Biochemist: What is the starting design, and how does it sit?

The target, a thioredoxin domain-containing protein from Clostridium sp., or possibly one domain of it: MNKIVLITTKGCQGCHIMHCNIEQALENTKKKIEYVVKDIKYLTKDEKSKLNVSDFPTTLLYKDDKLTRQEVGTRPYIVIVRWFDIDFK

The starting nanobody: QVQLQESGGGLVQAGGSLRLSCAASGNVDSILIAGWYRQAPGKERELVAGITYAGRTKYADSVKGRFTISRDNAKNTVYLQMNSLKPEDTAVYYCAVSETYLSGREQSFDYWGQGTQVTVSS

Co-folded model of the target and the binder:
């Protein structure tokens, strides 16, 4: 029930970087994690409002369907692994 | 929805080469993993090769060193270069993609092509 979501938009180079860094983080953990990518155009108006997504990339972590982390920008994979250790203990 | 169209299959002599292509259309922005599977008559479908968005690859032992998977993200196309083909490579080859990366679990695939026949004669 551990999930990481990357919210992207068209033409976003930082989104590409974060996508690759998330993949690397997933290969450097033994935790069971589901990863998906969503372009902002596929969020409903309600989802956009509740999450207040205004910049890209935005990364969301969920534990048992509860939002535990929301971060804007890119991070090295080691930082993302630390998020997994904290939020998905 | 994602639609997949395979091409490049056919009849080839043992020792020959083929290049399979899989063009993706529709909601391609959500595709995280792509792969090629094959199924010979009377056998279970098996993974041949897989590739992630970042370009990390995986191969079945039976094809390592002979087959190469690649992807062109600009064209939303995945390729399988098959060299040194053997009669046991004869199968229907399926392109598959997933919108979900499953860490620490067996990968499943959401969308499948209709398949392309590869026949290797001796």
């Amino acid at each position: 029930m551990n999930k990481i979501v990357l919210i992207t938009t068209k033409g976003c180079q930082g989104c590409h970087i974060m996508h690759c860094n998330i993949e690397q983080a997933l290969e450097n953990t033994k935790k069971k994690i589901e990863y998906v990518v969503k372009d902002i155009k596929y969020l409903t108006k309600d989802e956009k409002s509740k999450l207040n997504v205004s910049d890209f990339p935005t990364t969301l972590l969920y534990k048992d369907d509860k939002l535990t982390r929301q971060e804007v920008g890119t991070r090295p994979y080691i930082v993302i692994v630390r998020w997994f250790d904290i939020d998905f203990k | 929805q994602v639609q997949l169209q395979e091409s490049g299959g056919g009849l080839v002599q043992a020792g020959g080469s083929l290049r399979l292509s899989c063009a993706a259309s529709g909601n391609v922005d959500s595709i995280l993993i792509a792969g090629w599977y094959r199924q010979a008559p009377g056998k279970e479908r098996e993974l041949v090769a897989g590739i992630t968005y970042a370009g990390r690859t995986k191969y079945a032992d039976s094809v390592k060193g002979r087959f190469t998977i690649s992807r062109d993200n600009a064209k939303n196309t995945v390729y399988l270069q098959m060299n040194s083909l053997k009669p046991e490579d004869t199968a229907v080859y399926y392109c598959a993609v997933s919108e979900t990366y499953l860490s620490g679990r067996e990968q499943s695939f959401d969308y499948w092509g209709q398949g392309t026949q590869v026949t290797v004669s001796s």

Structural biologist: Numbering runs sequentially along each chain. CDR3 pairs backbone to backbone with the target's strand at Ile33 and Tyr35, CDR2 meets the helix from His16 to Glu27, and CDR1 reaches Val37 and Tyr42. The structures and binding effects, however plausible, are computed rather than measured.

Biochemist: Each trial mutates the nanobody and is compared with the running best. What about p.Leu32Phe with p.Gly104Val?

Structural biologist: Leu32 in CDR1 rests on target Tyr35, Val36 and Val37, while Gly104 in CDR3 grazes Lys32. The pair is computed to be strongly unfavorable. No reliable pose emerges; either larger side chain might crowd the strand.

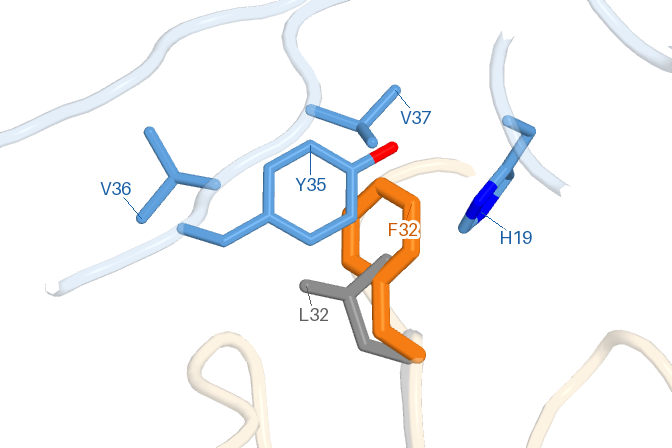
p.Leu32Phe overlaid on the earlier pose, with the old side chain gray, the new one orange, and target His19 and Tyr35 to Val37 blue. In every panel, a dashed line is a polar contact in that particular model; the discussion ignores those that don't recur across predictions.

Biochemist: And p.Asp29Ser?

Structural biologist: Asp29 in CDR1 has no consistent target contact. Its replacement is computed to be very unfavorable, leaving the binding mode uncertain. The starting contacts don't explain this.

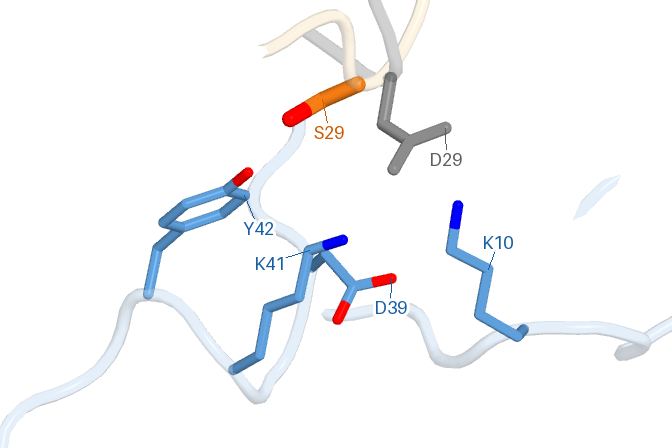
p.Asp29Ser overlaid on the earlier pose, near target Asp39, Lys41 and Tyr42.

Biochemist: How about p.Leu32Met with p.Arg56Glu?

Structural biologist: Leu32 lies on the strand, and Arg56 in CDR2 forms a salt bridge with target Glu27. Together they are computed to be highly unfavorable, with no dependable pose. Glutamate could repel Glu27, though methionine may contribute.

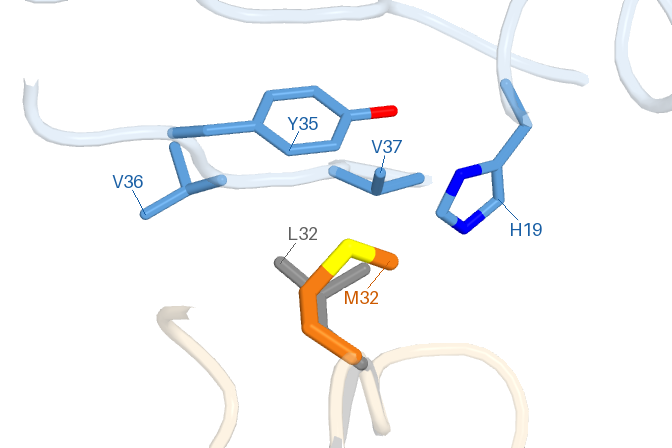
p.Leu32Met overlaid on the earlier pose, beside target Tyr35 to Val37.

Biochemist: What does p.Ala54Ser do?

Structural biologist: Ala54 in CDR2 touches target Cys20, and its backbone hydrogen-bonds to Glu23. The mutation is computed to be neutral. Serine keeps these contacts and adds a hydrogen bond to Glu23, perhaps only repaying the cost of shedding water.

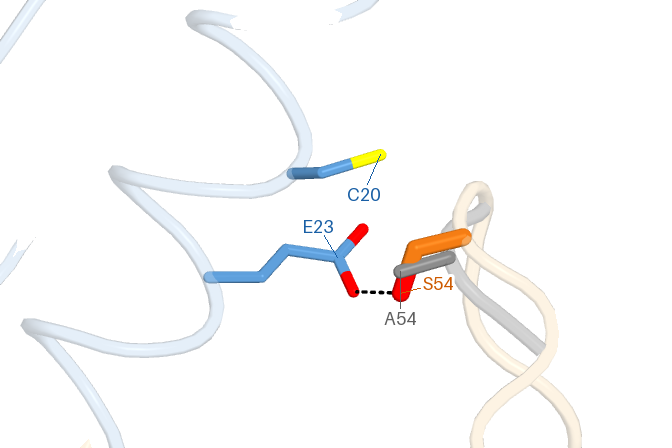
p.Ala54Ser with target Cys20 and Glu23.

Biochemist: And p.Thr100Tyr?

Structural biologist: Thr100 in CDR3 sits against target Glu34 and Val36. Tyrosine is computed to be strongly unfavorable and cannot be placed with confidence. A compact, beta-branched residue probably suits this strand pairing better than a large ring.

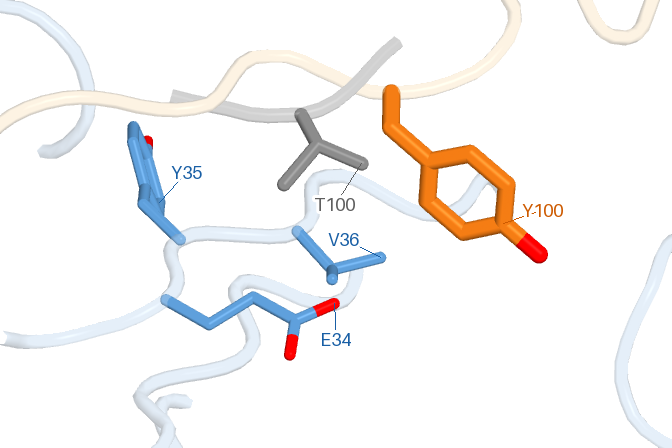
p.Thr100Tyr near target Glu34, Tyr35 and Val36.

Biochemist: What about p.Asn27Tyr?

Structural biologist: Asn27 in CDR1 leans on target Tyr42. The effect is computed to be negligible. Tyrosine meets the same partner, suggesting this edge has room for a ring but little use for one.

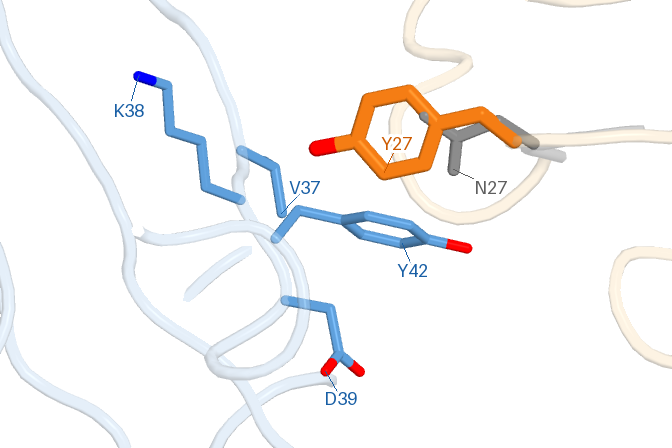
p.Asn27Tyr near target Lys38, Asp39 and Tyr42.

Biochemist: How do p.Tyr101Val and p.Ser103Ala fare together?

Structural biologist: In CDR3, Tyr101 contacts target Glu23, Leu26 and Tyr35. Ser103 touches Leu26 and Ile33 and hydrogen-bonds to the backbone of Leu26 and Lys31. The pair is computed to be favorable and becomes the running best. Valine retains only Tyr35, while alanine gives up the hydroxyl's bonds but still meets Leu26 and Ile33. Backbone pairing survives, and a methyl may suit those nonpolar neighbors better.

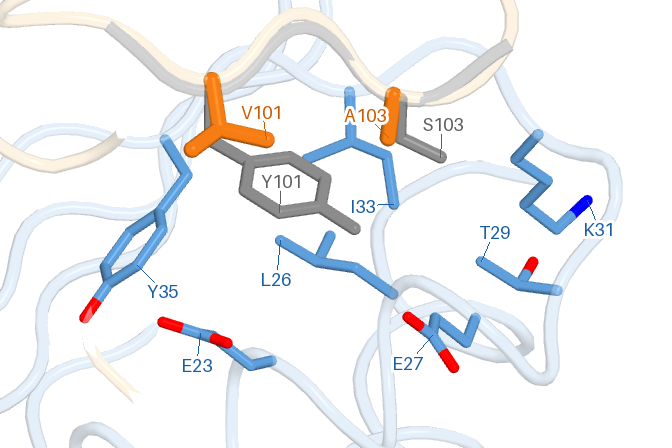
p.Tyr101Val and p.Ser103Ala among target Glu23, Leu26, Lys31, Ile33 and Tyr35.

Biochemist: What if p.Val101Tyr restores the ring?

Structural biologist: Val101 touches target Tyr35 and pairs with its backbone. The reversal is computed to be neutral, so valine stays. Tyrosine regains Glu23 and Leu26 and hydrogen-bonds to Glu27. Since either residue serves, the previous gain probably comes from Ala103.

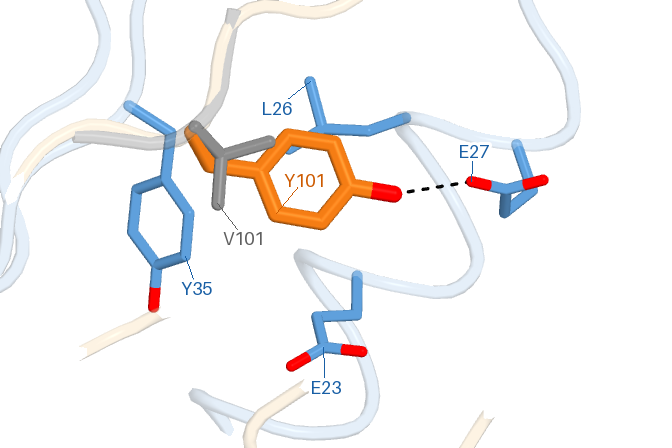
p.Val101Tyr with target Glu23, Leu26, Glu27 and Tyr35.

Biochemist: And p.Leu32Ser with p.Thr52Ser?

Structural biologist: Leu32 covers target Tyr35 to Val37, and Thr52 in CDR2 hydrogen-bonds to Glu23. This combination is computed to make little difference. Ser52 keeps that bond, while Ser32 only brushes His19 and Val37, so leucine's packing appears dispensable in this setting.

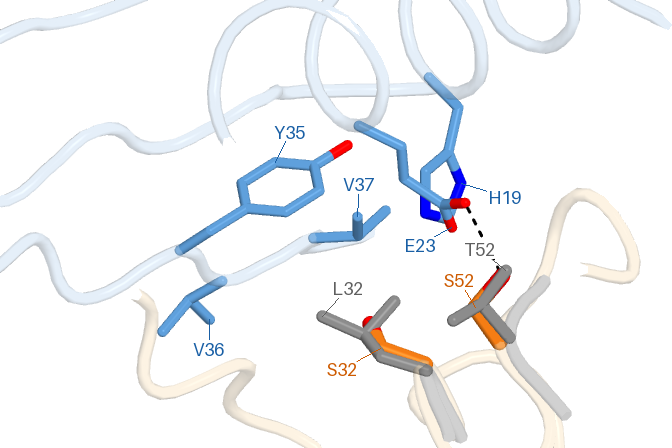
p.Leu32Ser and p.Thr52Ser near target His19, Glu23 and Tyr35 to Val37.

Biochemist: What about p.Asn27Val with p.Arg105Asp?

Structural biologist: Asn27 meets target Tyr42, and Arg105 in CDR3 now skims Lys32, Ile33 and Glu34. The pair is computed to be unfavorable. Valine still reaches Tyr42, and aspartate only grazes Lys32. Negative charge near Glu34 might be the cost, but neither mutation is tested alone.

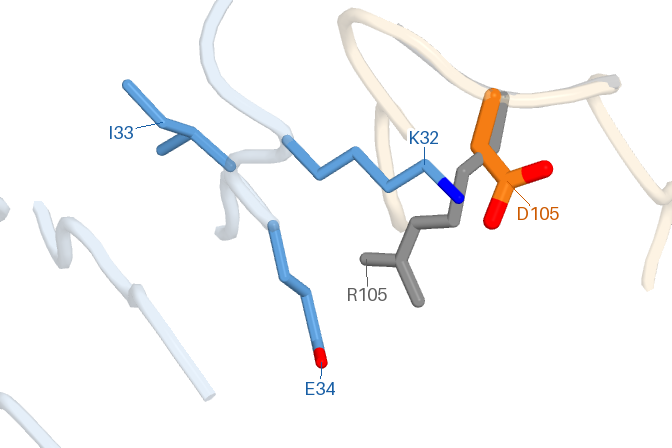
p.Arg105Asp near target Lys32, Ile33 and Glu34.

Biochemist: And p.Glu99Arg?

Structural biologist: Glu99 in CDR3 has only glancing contact with target Tyr35 and Val36. Arginine is computed to be favorable and joins the running best. Its own contact is equally faint, but nanobody Ser30 gains a hydrogen bond to the backbone of target Val37, and nanobody Asp29 no longer sits close to the like-charged Asp39. The benefit may be indirect, through loop shape or charge.

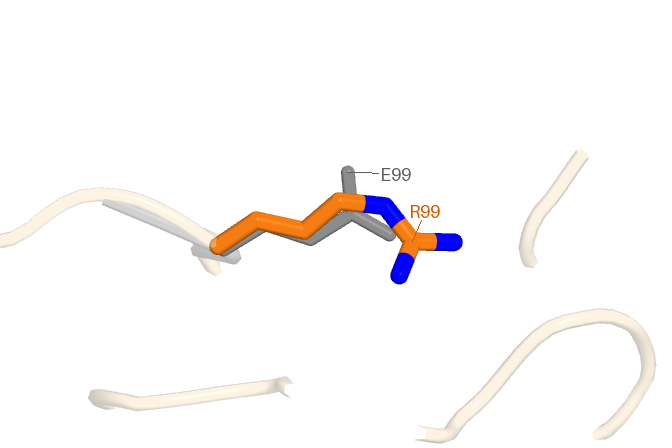
p.Glu99Arg, with no target residue close enough to draw.

Biochemist: How about p.Leu32Asn with p.Ala103Leu?

Structural biologist: Leu32 lies along target Tyr35 to Val37, and Ala103 nestles against Leu26 and Ile33. The result is computed to be highly unfavorable. Asn32 hydrogen-bonds to Tyr35's backbone, while Leu103 keeps its backbone pairing but loses packing with Ile33. Nanobody Ser30 switches from Val37 to target Asp39, which Asp29 approaches again. Leucine may be too big here, though asparagine could also be shifting CDR1.

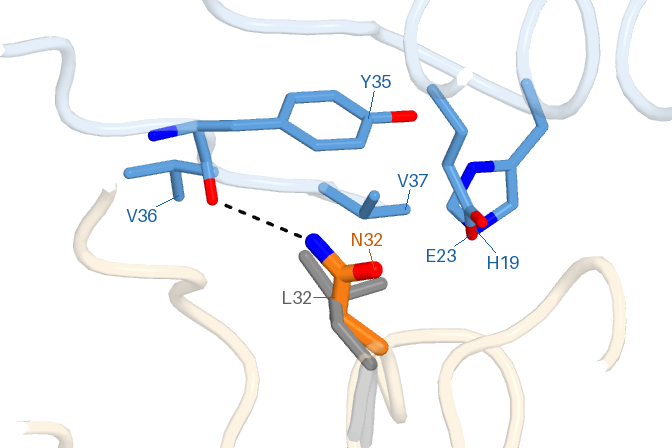
p.Leu32Asn near target His19, Glu23 and Tyr35 to Val37.

Biochemist: And p.Leu32Trp with p.Thr100Trp?

Structural biologist: Both sit on the target strand, Leu32 at Tyr35 to Val37 and Thr100 at Glu34 and Val36. The tryptophans are computed to be very unfavorable, and no convincing pose remains. Crowding is plausible, as with Tyr100, but their shares can't be separated.

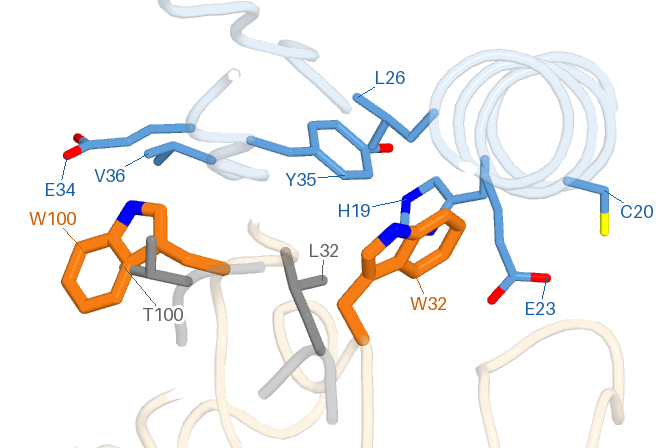
p.Leu32Trp and p.Thr100Trp near target His19, Glu23 and Glu34 to Val36.

Biochemist: What about p.Val28Thr with p.Val101Tyr?

Structural biologist: Val28 in CDR1 has no lasting target contact, and Val101 pairs with target Tyr35. The pair is computed to be neutral. Thr28 stays uninvolved, and Tyr101 again reaches Glu23, Leu26 and Glu27. Nanobody Ser30 loses its bond and Asp29 nears target Asp39, so either tyrosine compensates or those details matter little.

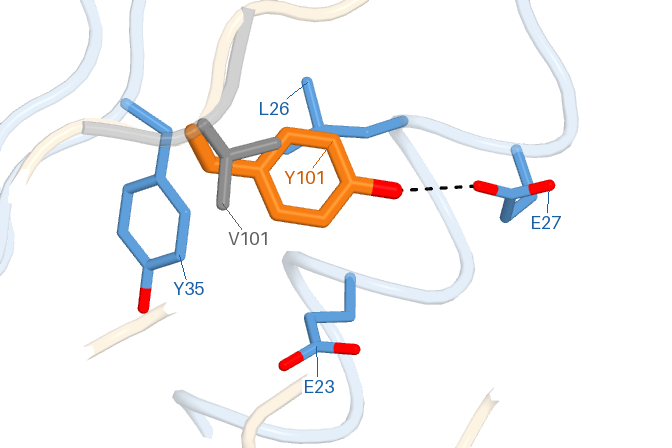
p.Val101Tyr beside target Glu23, Leu26, Glu27 and Tyr35.

Biochemist: And p.Leu32Ile with p.Arg56Pro?

Structural biologist: Leu32 rests on the strand, and Arg56 now lies against target Gln24 and Glu27. These mutations are computed to be strongly unfavorable. Isoleucine trades Val36 for His19, and proline only grazes Glu23. Lost helix contact and a constrained CDR2 backbone could explain it, without clearing isoleucine.

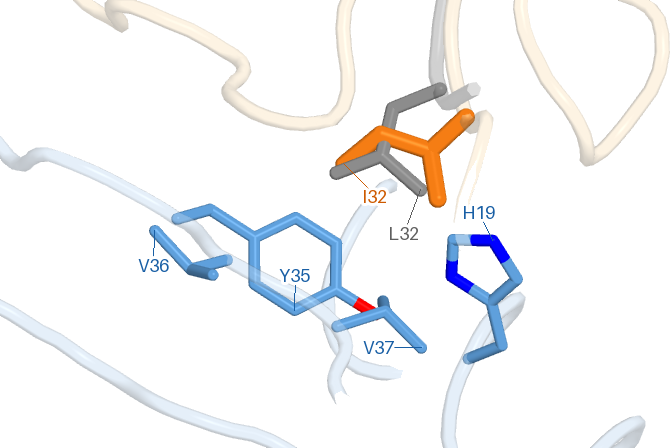
p.Leu32Ile with target His19 and Tyr35 to Val37.

Biochemist: How about p.Tyr53Leu with p.Ala54Tyr?

Structural biologist: In CDR2, Tyr53 hydrogen-bonds to target His16 and lies against His16 and His19, while Ala54 touches Cys20 and Glu23. Both backbones hydrogen-bond to Glu23. The exchange is computed to be highly unfavorable. Tyr54 takes over the histidine contacts and Leu53 keeps only His19, but the backbone bonds vanish, suggesting a displaced loop. Nanobody Ala103 also loses packing with Ile33, though Arg105 gains a salt bridge to Glu34.

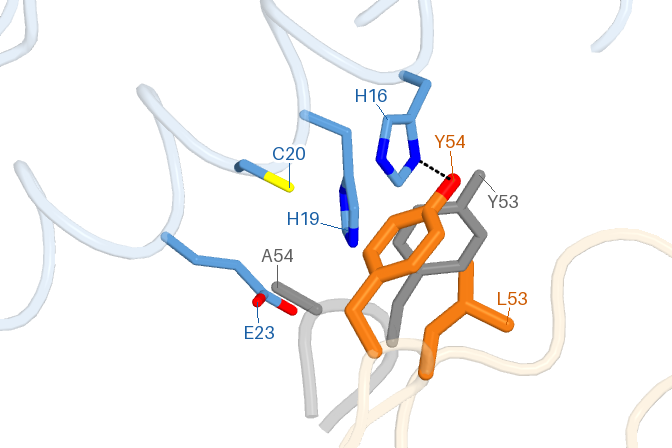
p.Tyr53Leu and p.Ala54Tyr with target His16, His19, Cys20 and Glu23.

Biochemist: Which design is best overall?

Structural biologist: The one carrying p.Glu99Arg, p.Tyr101Val and p.Ser103Ala, which together are computed to be strongly favorable against the start. Its interface is confidently predicted and includes a salt bridge from nanobody Asp29 to target Lys41.

Its sequence: QVQLQESGGGLVQAGGSLRLSCAASGNVDSILIAGWYRQAPGKERELVAGITYAGRTKYADSVKGRFTISRDNAKNTVYLQMNSLKPEDTAVYYCAVSRTVLAGREQSFDYWGQGTQVTVSS

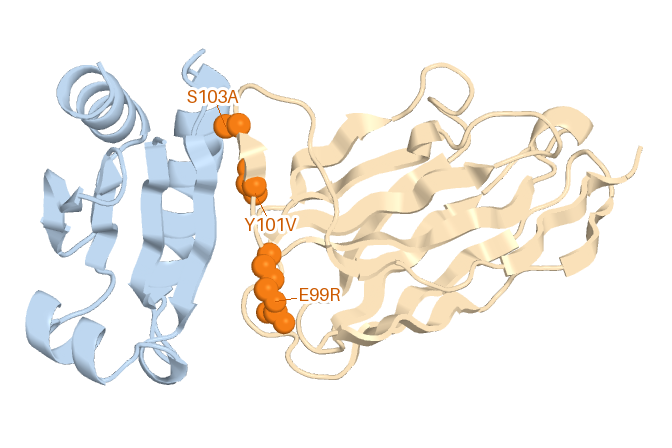
The final complex, with the target pale blue, the nanobody pale orange and the changed side chains as orange spheres.

Biochemist: So what does this target want from a binder?

Structural biologist: The predictions favor backbone pairing from nanobody positions 101 and 103 to target Tyr35 and Ile33. Valine or tyrosine serves at 101, alanine at 103 and compact threonine at 100, with arginine preferred over glutamate at 99 and Asp29 retained.

Along the helix, they favor keeping a hydroxyl at 52, tyrosine at 53 and a small residue at 54, holding target Glu23 and the histidines, plus Arg56 near Glu27.

They disfavor a large ring at 100 and, judging only from paired mutations, bulk at 32, 54 or 103, glutamate or proline at 56, and aspartate at 105. Extra side-chain hydrogen bonds alone promise little predicted affinity.